# Fitting a minibinder to a GreA/GreB C-terminal domain protein

A tyrosine in a loop marks this binding site, which also includes nonpolar strand residues, several prolines and an acidic patch. The target is a Bacillales protein containing a transcription elongation factor GreA/GreB C-terminal domain, and the binder is a helical protein of 72 residues.

Target sequence: MNHSVQAGSFREQLIHQLIDLGEEKHAFLDAYFPKQGVERKQTQQLLAEYVQFIENELADVQTGLPPAVFIGCEVTIDYIDYQMKDTFKIVYPMDADPEQNCISFLSPVGKQLLMTRRDDIINVATPAGAMRVRMLHIH

Starting binder: EDEEEKKKKRKKVIEKLKILARKLMKLLMKGEISEEEVIRKLKEFIKEEVDDEEERKELSAFAIALLYIFAV

Modelled complex:
Amino acid sequence: MNHSVQAGSFREQLIHQLIDLGEEKHAFLDAYFPKQGVERKQTQQLLAEYVQFIENELADVQTGLPPAVFIGCEVTIDYIDYQMKDTFKIVYPMDADPEQNCISFLSPVGKQLLMTRRDDIINVATPAGAMRVRMLHIH
Amino acid sequence: EDEEEKKKKRKKVIEKLKILARKLMKLLMKGEISEEEVIRKLKEFIKEEVDDEEERKELSAFAIALLYIFAV
């Protein structure tokens, strides 16, 4: 007797990301970085790294996935120097909405949160100086 | 206590600052205001809410960092 299949499993979501950011990466890059340049090249390198990361995680059939930060994860971070927490979802750029606590994985901070694990400390360089954040929870 | 009340007030100011930064960042993403206007409005809010100059500098740095969280 077949059991019902859970729709939208996280493994299925990652497989869809392999298509979007691997097979269709140039359409993605053309939409957001139409001009050749450092930012486009850096983003292409990030996508290649992330696709490899997904492939490695999916290859481990015993992994229940995360705790690592993928696109679609909701994360809680600690702004260490300000003793303040924040929770937001990592999304595609088209879905970014600061008021809904959704940040793009291509934002300066989003890039640095991607593929991190619990308790990682990330030093975010800003015009105001470095800001230290700690990854507390990945959902 | 006086110290506990100061922490509570600071937390409220930081929460309001986060809400304002997110709202302003959304307007910036729509092209309705400039980055300079966002920074000016955040600094004006901090000046209105905080008297201590050292705390103003600290919160201004935090506000600028928040803009980088929501930048595309």

All structures and changes in binding described here are computed predictions, with no experimental observation behind them. Each mutant is made from the template, the best design so far, and compared with it. Substitutions are always in the binder.

## 1. A65N and A71V

Ala65 in helix 3 rests on the target's Thr126 and Met131, and Ala71 in the tail on its Pro108. What happens when both are enlarged?

The mutant scores about level with the template, which stays. Asn65 hydrogen-bonds to Thr126 and still meets Met131, while Val71 only grazes the target. The new hydrogen bond brings no evident gain in this pairing.

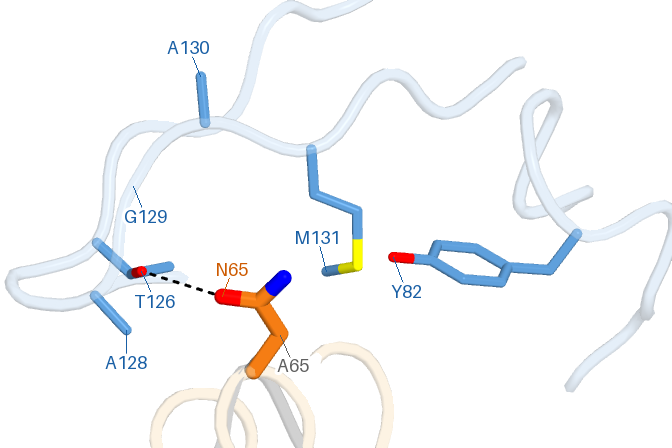
A65N near target Thr126 and Met131, with the old side chain gray, the new one orange and target residues blue. Each close-up shows one of several predicted models, with close polar atoms joined by dashes; the text follows the consensus of the predictions, so the two can differ.

## 2. A61K and I69A

In helix 3, Ala61 skims the target's Tyr82 and Ala128, while Ile69 nestles against its Tyr79, Phe88, Ile103 and Val109. How does lengthening one and shortening the other turn out?

The score hardly moves, and neither substitution is kept. Lys61 makes little contact. Ala69 retains only the Val109 packing and a backbone hydrogen bond to target Ser107, suggesting that isoleucine's bulk is dispensable.

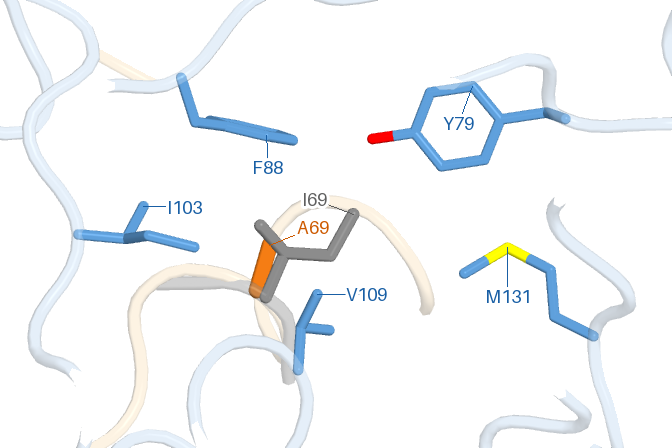
I69A beside target Tyr79, Phe88, Ile103 and Val109.

## 3. V72N

The binder's last residue, Val72, has no stable contact with the target. Does asparagine there make a difference?

Mutant and template score much alike, so valine remains. Asn72 only brushes the target's Ala96, Ser104 and Ser107, probably too loosely to matter.

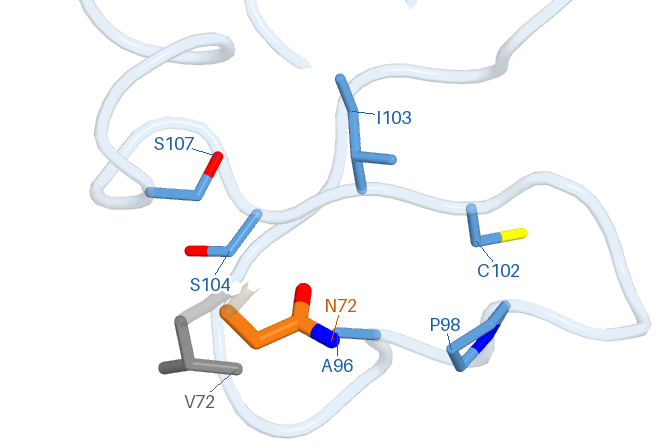
V72N near target Ala96, Ser104 and Ser107.

## 4. I69V

What follows from removing a single carbon from Ile69, where it meets the target's Tyr79, Phe88, Ile103 and Val109?

The result is a near tie, leaving the template unchanged. Val69 loses Ile103 and the backbone bond to target Ser107 but keeps the other packing. This position again appears forgiving.

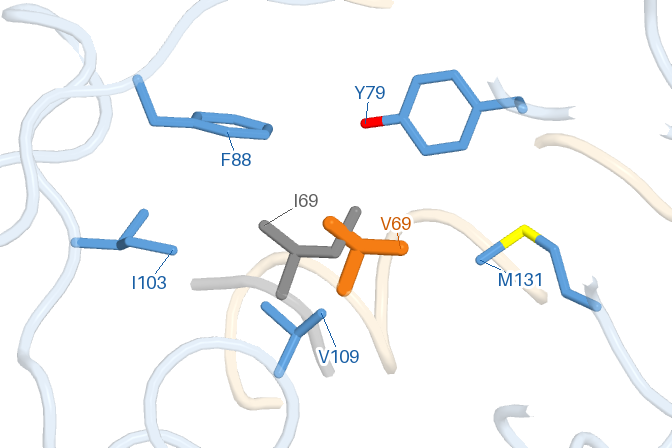
I69V among target Tyr79, Phe88, Ile103 and Val109.

## 5. R22Q

Arg22 in helix 1 forms a salt bridge with the target's Asp86, lies against its Pro98 and hydrogen-bonds to its Asn101. How does uncharged glutamine compare?

It scores about the same and is not adopted. Gln22 gives up the salt bridge, keeps the other contacts and adds a hydrogen bond to the Pro98 backbone. Neutral hydrogen bonding may make up for the charge.

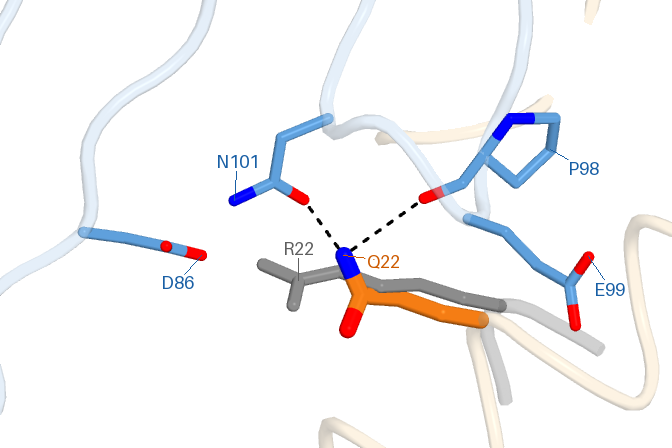
R22Q facing target Asp86, Pro98 and Asn101.

## 6. R22M and A61S

Arg22 bonds to the target's Asp86 and Asn101, whereas Ala61 scarcely reaches its Tyr82 and Ala128. What do methionine and serine do in their places?

Together they score below the template and are dropped. Met22 keeps only the packing on target Pro98, and Ser61 grazes Ala128. Since glutamine is tolerated, losing polar bonding altogether at position 22 is a plausible cause, though serine may contribute.

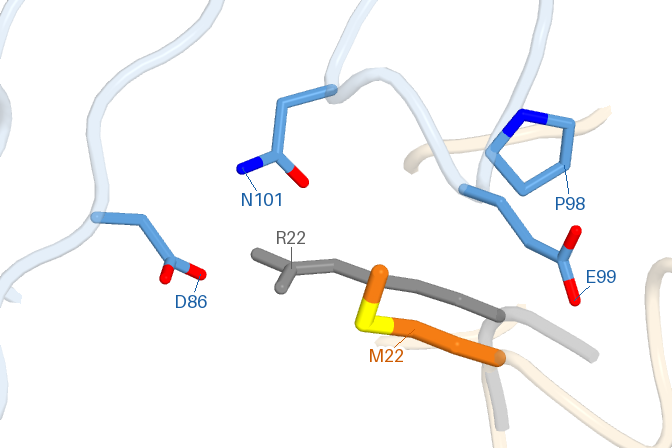
R22M near target Asp86, Pro98 and Asn101.

## 7. K18A and I69R

Lys18 in helix 1 pairs with the target's Asp86 and hydrogen-bonds to its Lys85 backbone, while Ile69 sits on the nonpolar patch around target Phe88. What if the positive charge moves from position 18 to 69?

No clear change in score follows, and the template stands. Ala18 rests on target Met84. Arg69 keeps contact with target Ser107 and Val109 and forms a salt bridge with Asp86, perhaps offsetting those lost by the binder's Lys18 and Arg22.

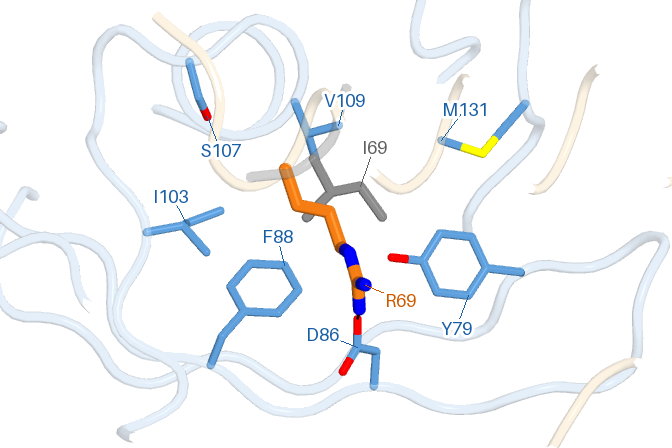
I69R with target Asp86, Phe88, Ser107 and Val109.

## 8. A65F

Ala65 offers just a methyl group to the target's Thr126 and Met131. How does an aromatic ring fare there?

This mutant scores far above the template and replaces it. Phe65 reaches the target's Tyr79, Val109 and Val124 while keeping Met131. The ring probably fills a hydrophobic hollow that neither alanine nor polar asparagine can occupy well.

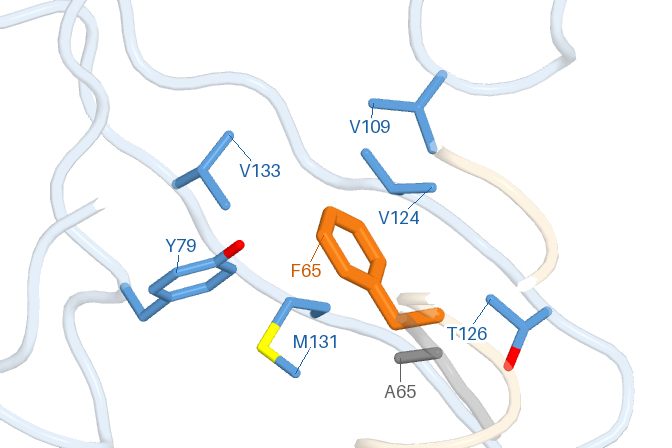
A65F among target Tyr79, Val109, Val124 and Met131.

## 9. K18E and A61L

In the template that now carries Phe65, Lys18 still bonds to the target's Asp86 and Lys85 backbone, and Ala61 skims its Ala128. What comes of reversing the charge and adding leucine?

The pair scores below the template and is set aside. Leu61 gains packing on target Ala128 and Gly129, but Glu18 loses lysine's bonds and puts a negative charge beside Asp86. Repulsion is the likelier cause, although neither substitution is tested alone.

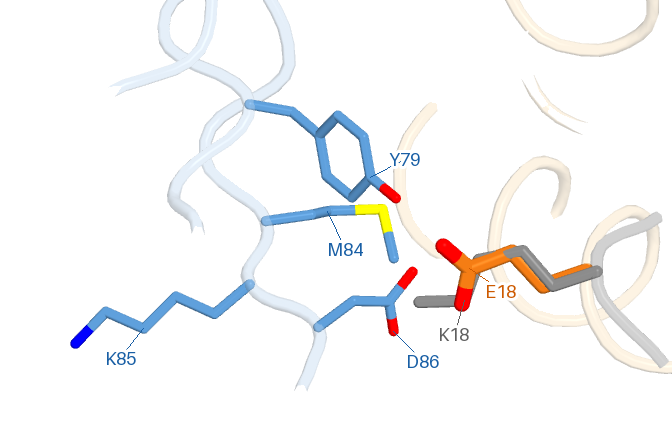
K18E beside target Met84, Lys85 and Asp86.

## 10. A71N

Ala71 now makes only glancing contact with the target's Ser104, Ser107 and Pro108. Does a polar amide change anything?

The score falls far below the template's, so alanine stays. Asn71 remains peripheral, and the binder's Tyr68 loses its backbone hydrogen bond with target Val109. The end of the helix may be disturbed, but the contacts do not fully explain so large a drop.

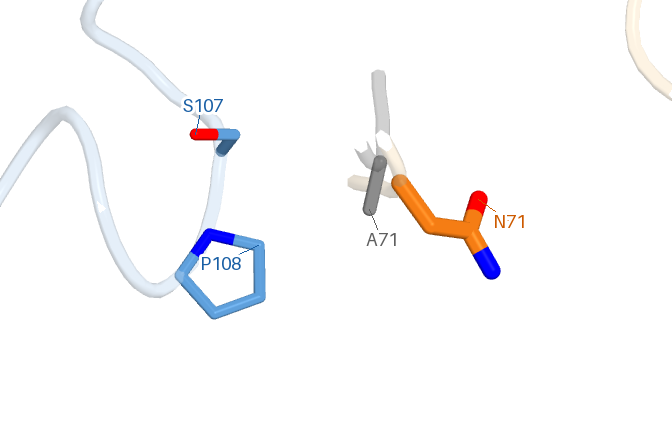
A71N next to target Ser107 and Pro108.

## 11. A61S and F62G

Ala61 hardly meets the target's Ala128, while its helix 3 neighbour Phe62 presses on target Tyr79, Tyr82 and Met131. What is the effect of serine and glycine here?

The mutant scores far below the template and is discarded. Both new residues merely brush Tyr82, and helix 1 loses some packing on target Tyr82 and Met84. The missing ring is the probable cause, and flexible glycine may also weaken the helix.

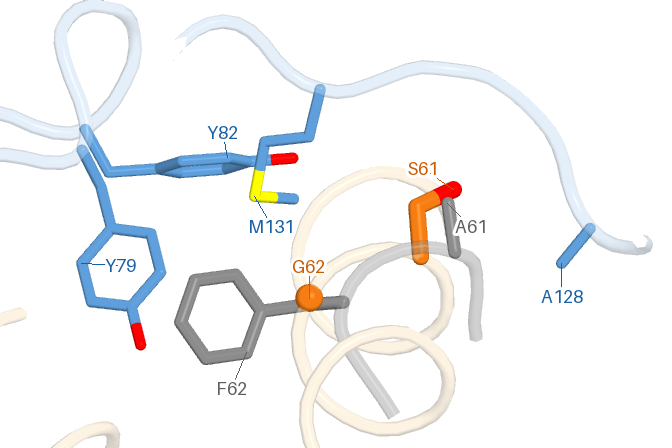
F62G and A61S near target Tyr79, Tyr82, Ala128 and Met131.

## 12. F65P and Y68F

Phe65 sits among the target's Tyr79, Val109, Val124 and Met131. A turn along helix 3, Tyr68 lies on target Pro108, Thr126 and Pro127, with a backbone bond to Val109. How do proline and phenylalanine compare?

They score far below the template, which is retained. Pro65 reaches only target Ala128 and Met131, while Phe68 keeps its packing and adds Ala128 but loses the backbone bond. Proline probably empties the hollow and strains the helix, though the lost hydroxyl could also matter.

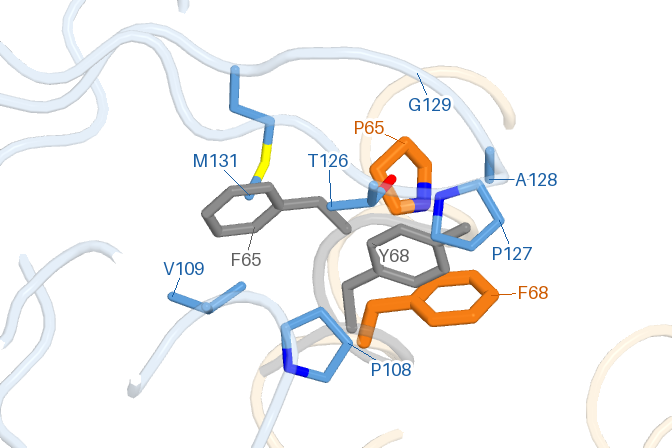
Y68F and F65P with target Pro108, Val109, Pro127 and Met131.

## 13. R22L and A71H

Arg22 bonds to the target's Asp86 and Asn101 and lies along its Pro98 and Glu99, while Ala71 hovers near its Pro108. Where do leucine and histidine leave the design?

They leave it scoring far below the template, and neither is kept. Leu22 holds only Pro98, His71 makes scant contact, and the binder's Lys18 loses its bond to target Lys85. Lost polar bonding and a disturbed tail could each contribute.

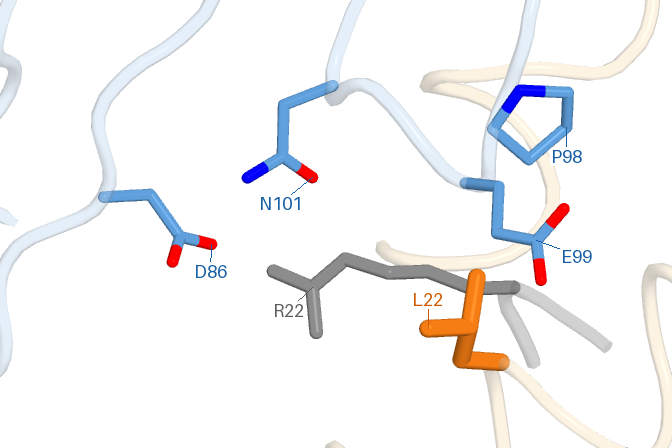
R22L facing target Asp86, Pro98, Glu99 and Asn101.

## 14. E15V and Y68V

Glu15 in helix 1 leans on the target's Met84, and Tyr68 covers its Pro108, Thr126 and Pro127. What if both become valine?

With a score far below the template's, this mutant goes no further. Val15 scarcely reaches Met84. Val68 meets target Pro108, Val109 and Thr126 but loses Pro127 and the backbone bond to Val109. A flat ring likely spans the prolines better, and valine at either position is a poor helix former.

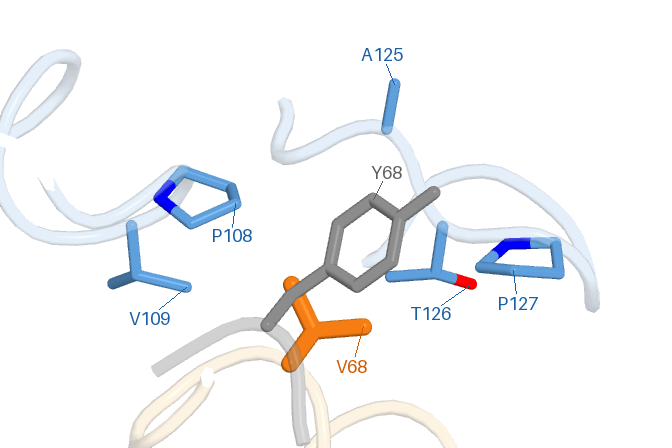
Y68V beside target Pro108, Val109, Thr126 and Pro127.

## 15. F62A

What happens when helix-friendly alanine alone replaces Phe62 against the target's Tyr79, Tyr82 and Met131?

The mutant scores far below the template, so Phe62 remains. Ala62 has no lasting target contact, and the binder's Lys11, Ile14 and Glu15 lose packing on target Met84 or Tyr82. This points to the ring itself as an anchor, one that may also help seat helix 1.

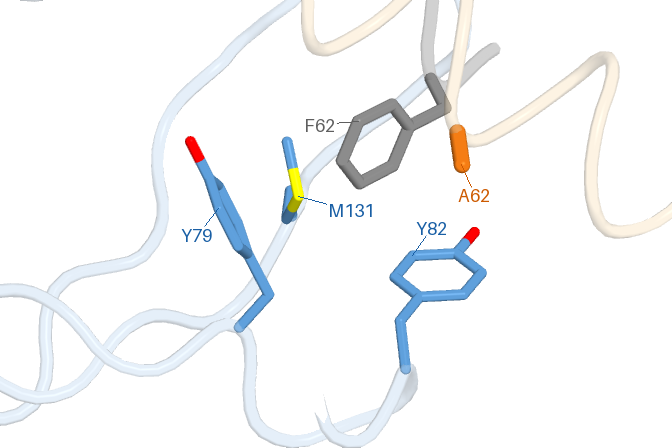
F62A near target Tyr79, Tyr82 and Met131.

## 16. A61K and I64V

Ala61 grazes the target's Ala128, and Ile64, also in helix 3, rests against it. How do a longer, charged residue and a smaller branched one perform?

The pair scores above the template and is carried forward. Lys61 hydrogen-bonds to the backbone of target Ala130, Val64 stays on Ala128, and the binder's Glu58 gains a hydrogen bond to target Tyr82. These polar links may explain the gain, but neither substitution can be credited alone, and A61K shows no benefit in mutant 2.

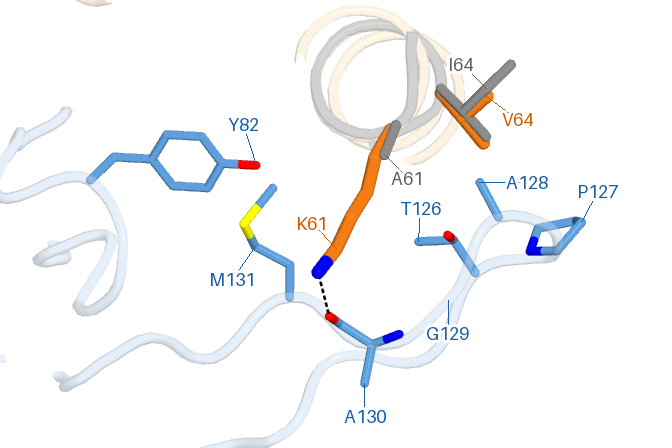
I64V and A61K near target Tyr82, Ala128 and Ala130.

## What this target wants from a binder

The best design is mutant 16, which carries A61K, I64V and A65F. It scores far above the starting binder, and its interface is predicted with confidence.

Final binder: EDEEEKKKKRKKVIEKLKILARKLMKLLMKGEISEEEVIRKLKEFIKEEVDDEEERKELSKFAVFLLYIFAV

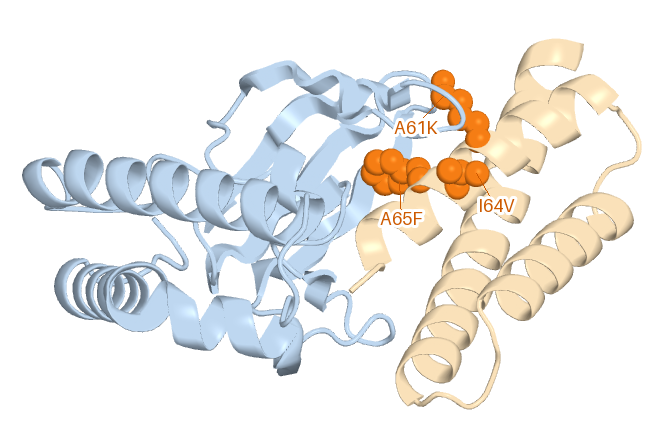
The final complex, with the target pale blue, the binder pale orange and the side chains changed by A61K, I64V and A65F as orange spheres.

The predictions favor an aromatic face on binder helix 3. The clearest evidence is for Phe62, against the target's Tyr79, Tyr82 and Met131, and Phe65, reaching its Val109 and Val124. Tyr68 appears to suit the target's prolines, though it is only ever changed alongside another residue. Lys61 with Val64 adds a further gain, while position 69 tolerates varied side chains despite its nonpolar surroundings.

On helix 1, the predictions favor positive or hydrogen-bonding side chains facing the target's Asp86 and Asn101: lysine at 18, and arginine or glutamine at 22.

They most clearly disfavor removing the ring at binder position 62 or replacing the small Ala71 with asparagine. Paired substitutions also caution against a negative charge at 18, a nonpolar residue at 22, proline at 65 and valine at 68.